# Mutating an antibody against a PKD/Chitinase domain-containing protein

Target, an Oxalobacteraceae PKD/Chitinase domain-containing protein (possibly one domain): MRKTSILILFLLSACGGGNYEPQANRAPVANAGPAQTVAAGTSIKLAGSGTDADQDIVLYSWTLTKPTGSSATLLNYHVATPTFFADLPGTYVATLVVNDGKLDSAPSSVTITAN

Starting antibody Fv: VH: EVQLVESGGGLVQPGGSLRLSCAASGFAFRHNPMNWVRQAPGKGLEWVGEILFKALDYTTHYAESVKGRFTISRDDSKNSLYLQMNSLKTEDTAVYYCARFYVVLRRRNQKRAEDVPWGQGTTVTVSS VL: DIVMTQTPLSLSVTPGQPASISCKSSQSLFQEDDDNTLNWVLQKPGQSPQRLIYEISNRYSGVPDRFSGSGSGTDFTLKISRVEAEDVGVYYCMQRLKLYTFGQGTKLEIK

Here is the predicted structure of the unmutated complex.
């Protein structure tokens, strides 16, 4: 049986309080950063971010969709600012999901155009 | 209780196949990237591969030494991670571990990594 | 691909004395705003690996403060200020910049 304390009831004093519950964990929000246009043969740094209303440490995960024949791979794809080398011209799409160990964000995608 | 338990190891001939399993409990398995690592007898640790999660289409990455022969999959409804090993070679002989490499603790503005212990491993022997 | 080279490969230490293990990467592990490209793992005799250090220098929960990590770029060091009998085992560095690669391991023994 979970214990409910009188301290938890501060929010609703009119009837002796209601159910006071700890703030539920909320899903973090991913932002894959701004689109970029670069020359092919350029190393790209993504500018991802994640916010959590509970200010928890956010786990980052990225994937990269690349042009046919590209050998591009994300370096350090579990951080906010991974990099890749845009070896061929075309459209690269980087997708970020962040989580707080319990809930995932919605995916956030960004287009990197190499010319 | 947070736990990873590997199974499915055994003796197999070169060219054969084997499927390893990893049962996870005590953490939000379905939201975590998962990894396979192996250790040949008397040797060091070698990363085998990683699988992401549903929100990123279960994307996989493999060490070059196993690419094309090994396939990582997962079943989030069973909290289970799998390694399908095909075209096995004697150099694939090892203890195989599943692991969660990135552990993030929920702390206000403070980083505190809490361990998801590696499992005990399961032994694969590829021999004639 | 990033190669991780550890030195020494074997280390014999009198109890109470310090120990130092070097880990060098074939390319820089520097990432602006993130140090989680280099971790340390310990495997005690007969046991599964256990995490020791993340983000170059941060100890996992339960790791004694006699363990410290440092370094940048291509050069990283794990130090034990006073070696105890329970510290015996094989220490691995692992890079996380381009997929994952472990060093060869450094076996720590008590003499």
């Amino acid at each position: 049986m979970r214990k409910t304390s009188i301290l938890i009831l501060f929010l609703l004093s009119a009837c002796g309080g209601g159910n006071y519950e700890p703030q539920a964990n909320r899903a973090p929000v991913a932002n894959a950063g701004p689109a970029q246009t670069v020359a092919a043969g350029t190393s790209i740094k993504l500018a991802g971010s994640g916010t959590d209303a509970d200010q928890d440490i956010v786990l980052y995960s990225w994937t990269l969709t690349k042009p046919t024949g590209s050998s591009a791979t994300l370096l350090n794809y579990h951080v906010a600012t991974p990099t890749f080398f845009a070896d061929l011209p075309g459209t690269y799409v980087a997708t970020l999901v962040v989580n707080d160990g319990k809930l995932d964000s919605a995916p956030s995608s960004v287009t990197i155009t190499a010319n | 209780e947070v736990q990873l338990v590997e199974s499915g190891g055994g003796l197999v001939q070169p060219g054969g196949s084997l499927r390893l399993s990893c049962a996870a409990s005590g953490f939000a398995f379905r939201h975590n990237p998962m990894n396979w690592v192996r250790q040949a007898p008397g040797k060091g640790l070698e990363w085998v591969g990683e699988i992401l999660f549903k929100a990123l289409d279960y994307t996989t990455h493999y060490a070059e030494s196993v690419k094309g022969r090994f396939t990582i999959s997962r079943d989030d409804s069973k909290n289970s991670l799998y390694l399908q090993m095909n075209s096995l070679k004697t150099e694939d002989t090892a203890v195989y571990y599943c692991a969660r490499f990135y552990v993030v603790l929920r702390r206000r503005n403070q980083k505190r990594a809490e361990d998801v212990p590696w499992g005990q491993g399961t032994t694969v022997t590829v021999s004639s | 691909d990033i190669v991780m080279t550890q030195t020494p490969l074997s280390l014999s230490v009198t109890p109470g004395q310090p120990a130092s293990i070097s880990c060098k990467s074939s390319q820089s592990l520097f990432q602006e705003d993130d140090d989680n490209t280099l971790n340390w793992v310990l495997q005690k005799p007969g046991q599964s690996p256990q995490r020791l250090i993340y983000e170059i220098s941060n100890r996992y929960s339960g790791v004694p403060d006699r363990f410290s990590g440092s370094g940048s770029g291509t050069d990283f060091t794990l130090k034990i200020s006073r070696v105890e009998a329970e510290d015996v085992g094989v220490y691995y560095c692992m890079q996380r910049l381009k997929l994952y690669t472990f060093g060869q391991g450094t076996k720590l023994e008590i003499k």

H: and L: mark the binder's heavy and light chains, each numbered sequentially; target residues have no prefix. CDR-H2 lies against strand residues S61, W62, T63, T95 and V97, while both chains meet the L75–V79 loop.

All structures and binding effects here are computed rather than measured. Each variant is made from, and compared with, the template: the best design so far.

## H:L56R

Is the H:L56R variant going to bind worse?

Result: Yes, it is predicted to bind far worse. This CDR-H2 leucine rests against S61, W62, T63, T95 and V97. Arginine yields no reliable pose, perhaps because its charge is costly to bury there.

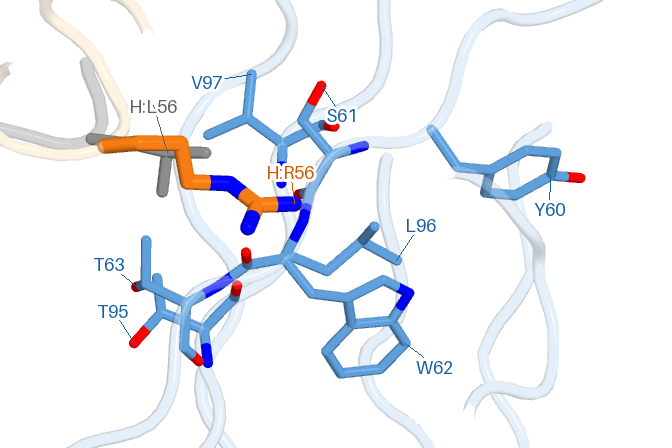
H:L56R overlaid on the template's pose near W62 and V97, with the old side chain gray, the new orange and target residues blue. Here and below, any dashes link polar atoms that lie close in one sampled model; the discussion ignores those that don't recur across predictions.

## L:D34M and L:T37N

What happens if we go with L:D34M and L:T37N?

Result: Predicted binding is roughly unchanged, so the template stays. In CDR-L1, methionine keeps the V79 contact but loses aspartate's hydrogen bond to N76. L:N37 forms its own bond to N76, possibly compensating.

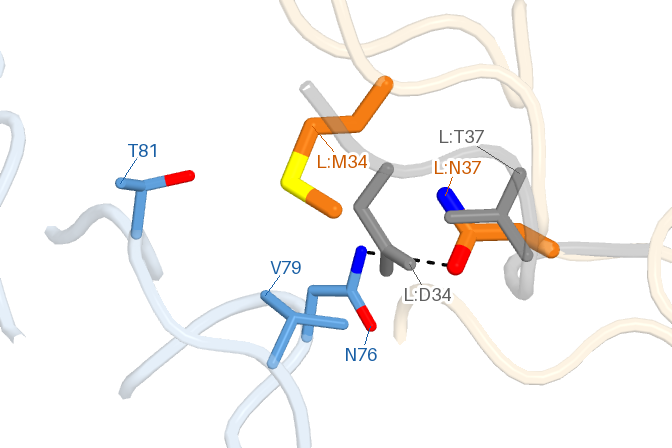
L:D34M and L:T37N beside N76, V79 and T81.

## H:L52Q

Is this binder improved by H:L52Q?

Result: It appears not; modelled binding worsens. The CDR-H2 leucine only grazes W62, T63, Y77 and H78. Glutamine hydrogen-bonds to S61, but H:L56 loses contact with T95 and H:T59 with T63. That packing may outweigh the new bond.

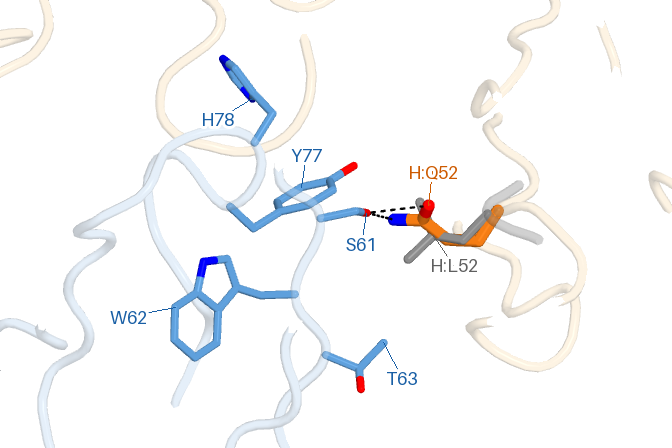
H:L52Q near S61, T63 and Y77.

## L:L97Y

Does L:L97Y affect binding?

Result: It seems to: predicted binding improves, and this becomes the template. The CDR-L3 tyrosine keeps leucine's packing and backbone hydrogen bond with N76, but loses L75 as the pose shifts. These contacts alone do not explain the gain.

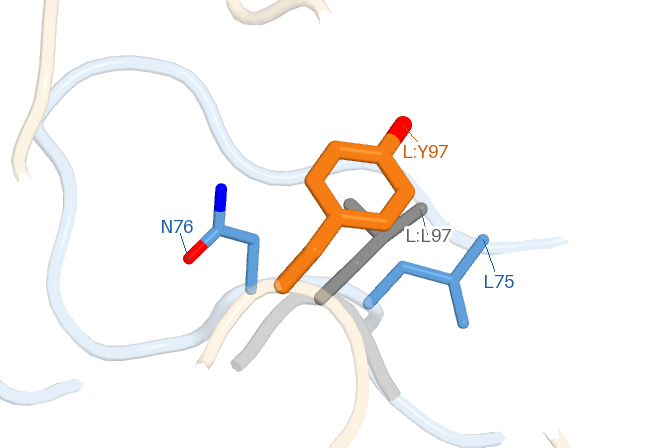
L:L97Y beside L75 and N76.

## L:D35L

Compared with the template, does the L:D35L version bind better?

Result: No, computed binding is on a par, and aspartate stays. This CDR-L1 residue lies against V79, whereas leucine finds no lasting partner in a shifted pose. The contact seems dispensable.

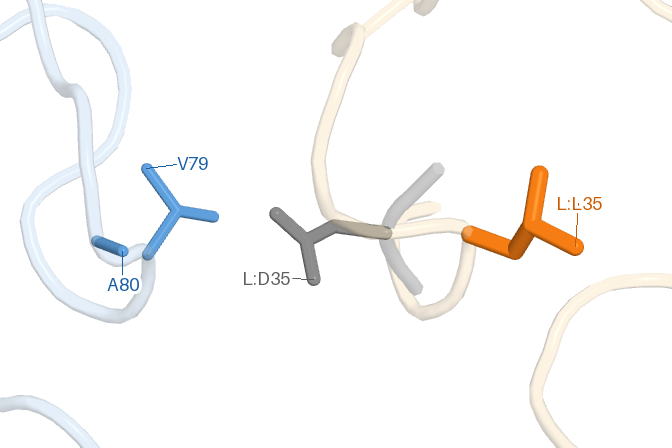
L:D35L near V79 and A80.

## H:Y102D and L:R96Q

Will the variant with H:Y102D and L:R96Q bind worse?

Result: No, it is predicted to bind better, and both mutations are kept. In CDR-H3, neither the template's H:Y102 nor its replacement holds a stable contact. In CDR-L3, arginine brushes N76 and H78, glutamine only N76. The accompanying pose shift or lower net charge might help, but neither mutation can be credited alone.

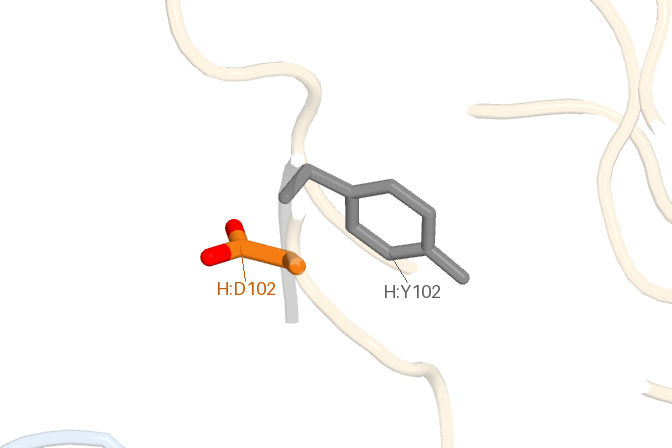
H:Y102D, with no target residue close enough to draw.

## L:Y97L

What happens to binding with the reversal L:Y97L?

Result: Predicted binding gets weaker, so tyrosine stays. Here tyrosine lies against both L75 and N76; leucine keeps L75 and the backbone bond but loses the N76 packing. Tyrosine wins in two backgrounds, suggesting that its broad ring fits this loop better.

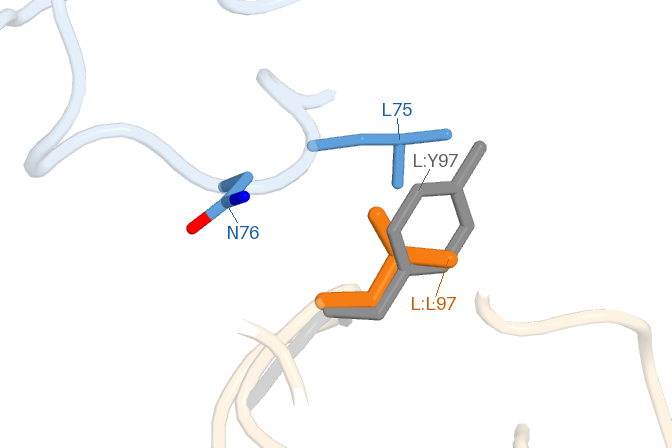
L:Y97L near L75 and N76, with the template overlaid on the new pose.

## H:V103Y, H:R107L and L:D34P

Is the binder improved by H:V103Y, H:R107L and L:D34P?

Result: Apparently not; computed binding worsens. In CDR-H3, previously loose positions gain packing: H:Y103 on L59 and H78, H:L107 on D56 and V58. L:P34 loses the V79 contact, which L:D35 picks up. Proline may constrain CDR-L1 unfavorably, though its effect is not isolated.

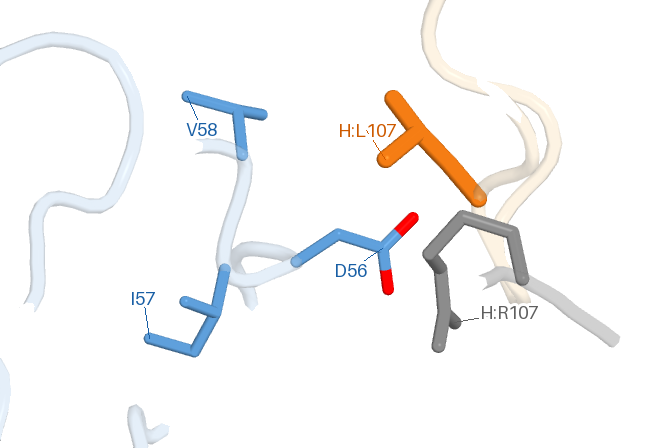
H:R107L beside D56, I57 and V58.

## H:V104S

Can you tell me whether H:V104S affects binding?

Result: It doesn't appear to in the prediction, and valine stays. Serine touches V79 where the CDR-H3 valine has no persistent contact, but so small a side chain probably buries little surface.

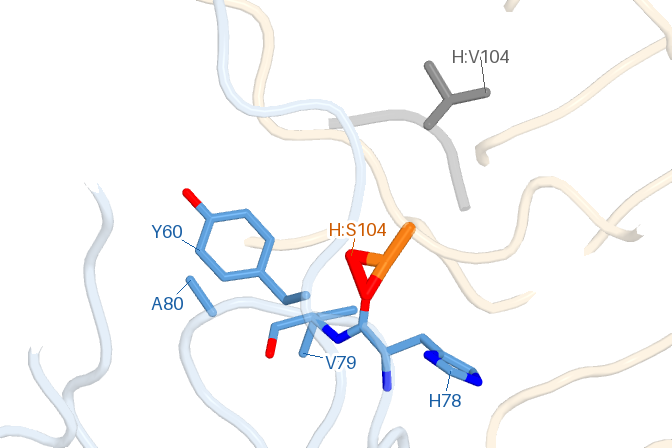
H:V104S near H78 and V79, with the template overlaid on the new pose.

## H:D115R, L:Q96T and L:K98N

Relative to the template, do H:D115R, L:Q96T and L:K98N improve binding?

Result: Yes, predicted binding improves, and all three carry forward. Their contacts hardly change: H:R115 in CDR-H3 remains unengaged, L:T96 still skims N76, and L:N98 still meets L75. Elsewhere, H:V103 gains packing against V58, so the benefit may be indirect.

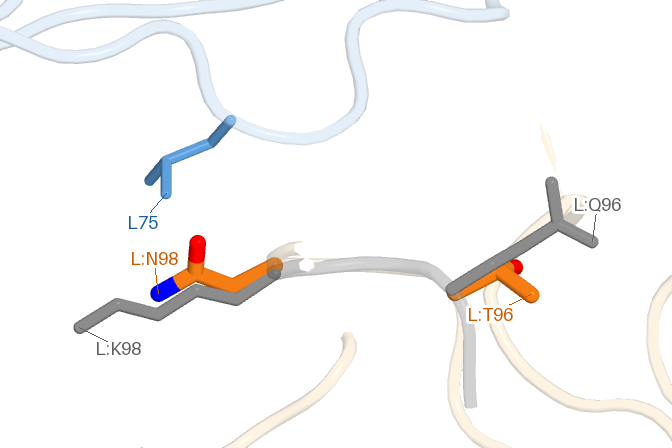
L:K98N and L:Q96T, shown with L75.

## H:A55R, H:R107I and L:Y97R

Is a variant carrying H:A55R, H:R107I and L:Y97R going to bind worse?

Result: Yes, far worse by prediction, with no dependable pose. In the template, H:A55 in CDR-H2 sits against V97, H:R107 forms a salt bridge with D56, and L:Y97 covers L75 and N76. Crowding, a lost charge pair or the missing ring could each contribute.

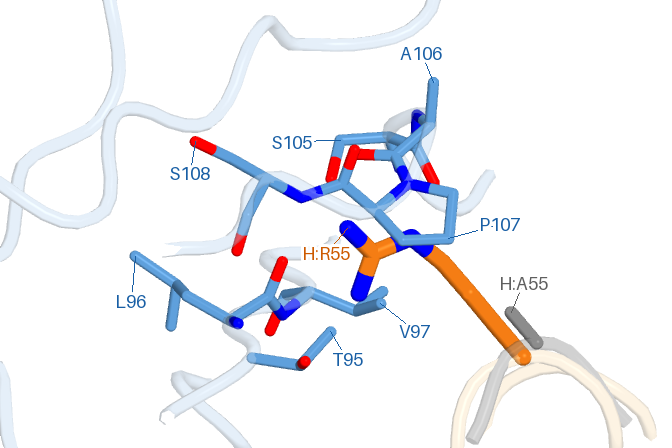
H:A55R overlaid on the template's pose near T95, V97 and P107.

## H:N32D, H:F53R and H:R106I

What happens if we choose H:N32D, H:F53R and H:R106I?

Result: Modelled binding weakens, and the pose shifts. H:R53 trades phenylalanine's packing on S61, V97 and D104 for a D104 salt bridge. H:I106 touches more of the target but loses a backbone bond to I57. In CDR-H1, neither H:N32 nor H:D32 engages steadily, and H:H31 loses L103 and D104. The new contacts apparently cannot repay these losses.

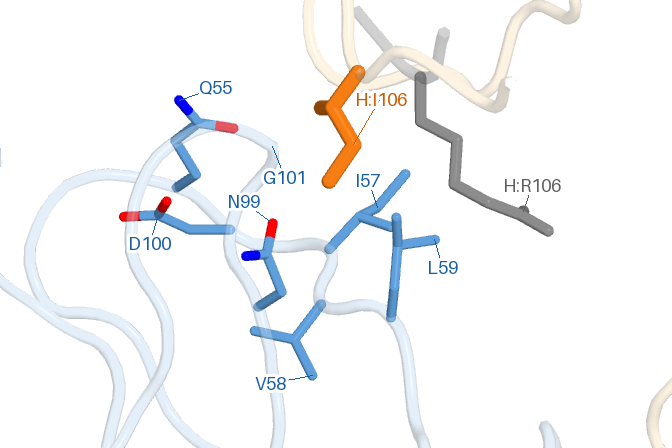
H:R106I near I57, L59 and G101, with the template overlaid on the new pose.

## H:V103I

Is this binder improved by H:V103I?

Result: It appears not; predicted binding barely changes, so valine stays. Isoleucine loses this CDR-H3 position's contact with V58, which suggests that the contact contributes little.

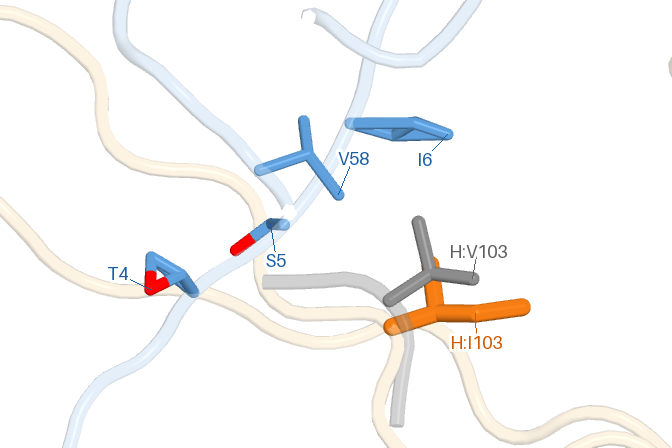
H:V103I with V58 and T4–I6.

## H:H31K and H:L56M

Do H:H31K and H:L56M affect binding?

Result: They seem to: predicted binding weakens greatly. Lysine contacts K102 but gives up histidine's hydrogen bonds to N99 and D104 and its packing on L103 and D104. Methionine keeps leucine's partners except T95. H:F53, L:Q31 and L:Y97 also lose contacts, suggesting broad loosening that cannot be pinned on either mutation.

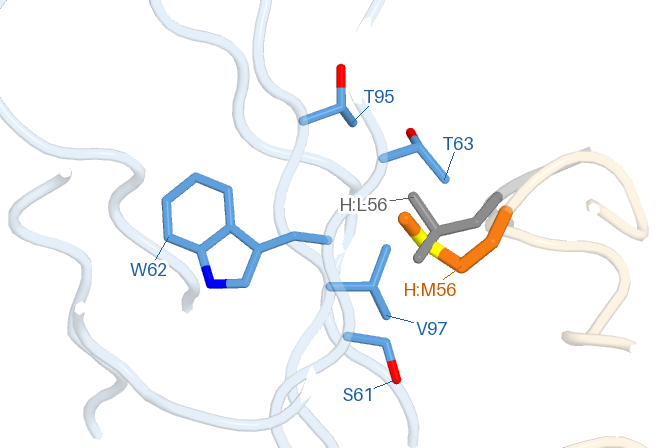
H:L56M against S61, W62, T63, T95 and V97.

## What this target wants

The overall best design carries H:Y102D, H:D115R, L:R96T, L:L97Y and L:K98N, and is predicted to bind far better than the start.

Final sequence: VH: EVQLVESGGGLVQPGGSLRLSCAASGFAFRHNPMNWVRQAPGKGLEWVGEILFKALDYTTHYAESVKGRFTISRDDSKNSLYLQMNSLKTEDTAVYYCARFDVVLRRRNQKRAERVPWGQGTTVTVSS VL: DIVMTQTPLSLSVTPGQPASISCKSSQSLFQEDDDNTLNWVLQKPGQSPQRLIYEISNRYSGVPDRFSGSGSGTDFTLKISRVEAEDVGVYYCMQTYNLYTFGQGTKLEIK

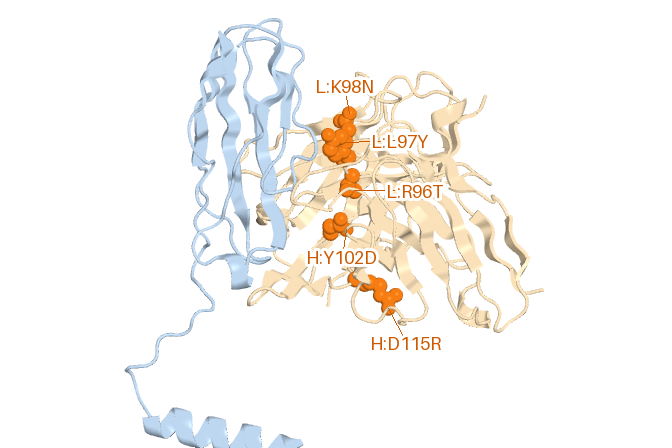
The final complex, with the target pale blue, the binder pale orange and mutated side chains as orange spheres.

On the strand face around V97, the predictions favor nonpolar CDR-H2 side chains: aromatic H:F53, small H:A55 and branched H:L56, with H:L52 nearby. At L75 and N76 they favor L:Y97, the only improvement isolated to one mutation.

Polar contacts complete the modelled interface. H:H31 bonds to N99 and D104, the H:R106 backbone to I57, and basic H:R107 pairs with D56, although these positions are varied only in combinations. Other contacts go untested: H:E50 bonds to Y77 and H78, H:H61 to Y77, and acidic L:E32 and L:D33 pair with K45.

The predictions argue against putting charged or polar residues into the nonpolar CDR-H2 patch, and against trading established contacts for new ones. Extra CDR-H3 packing is no guarantee of better predicted binding.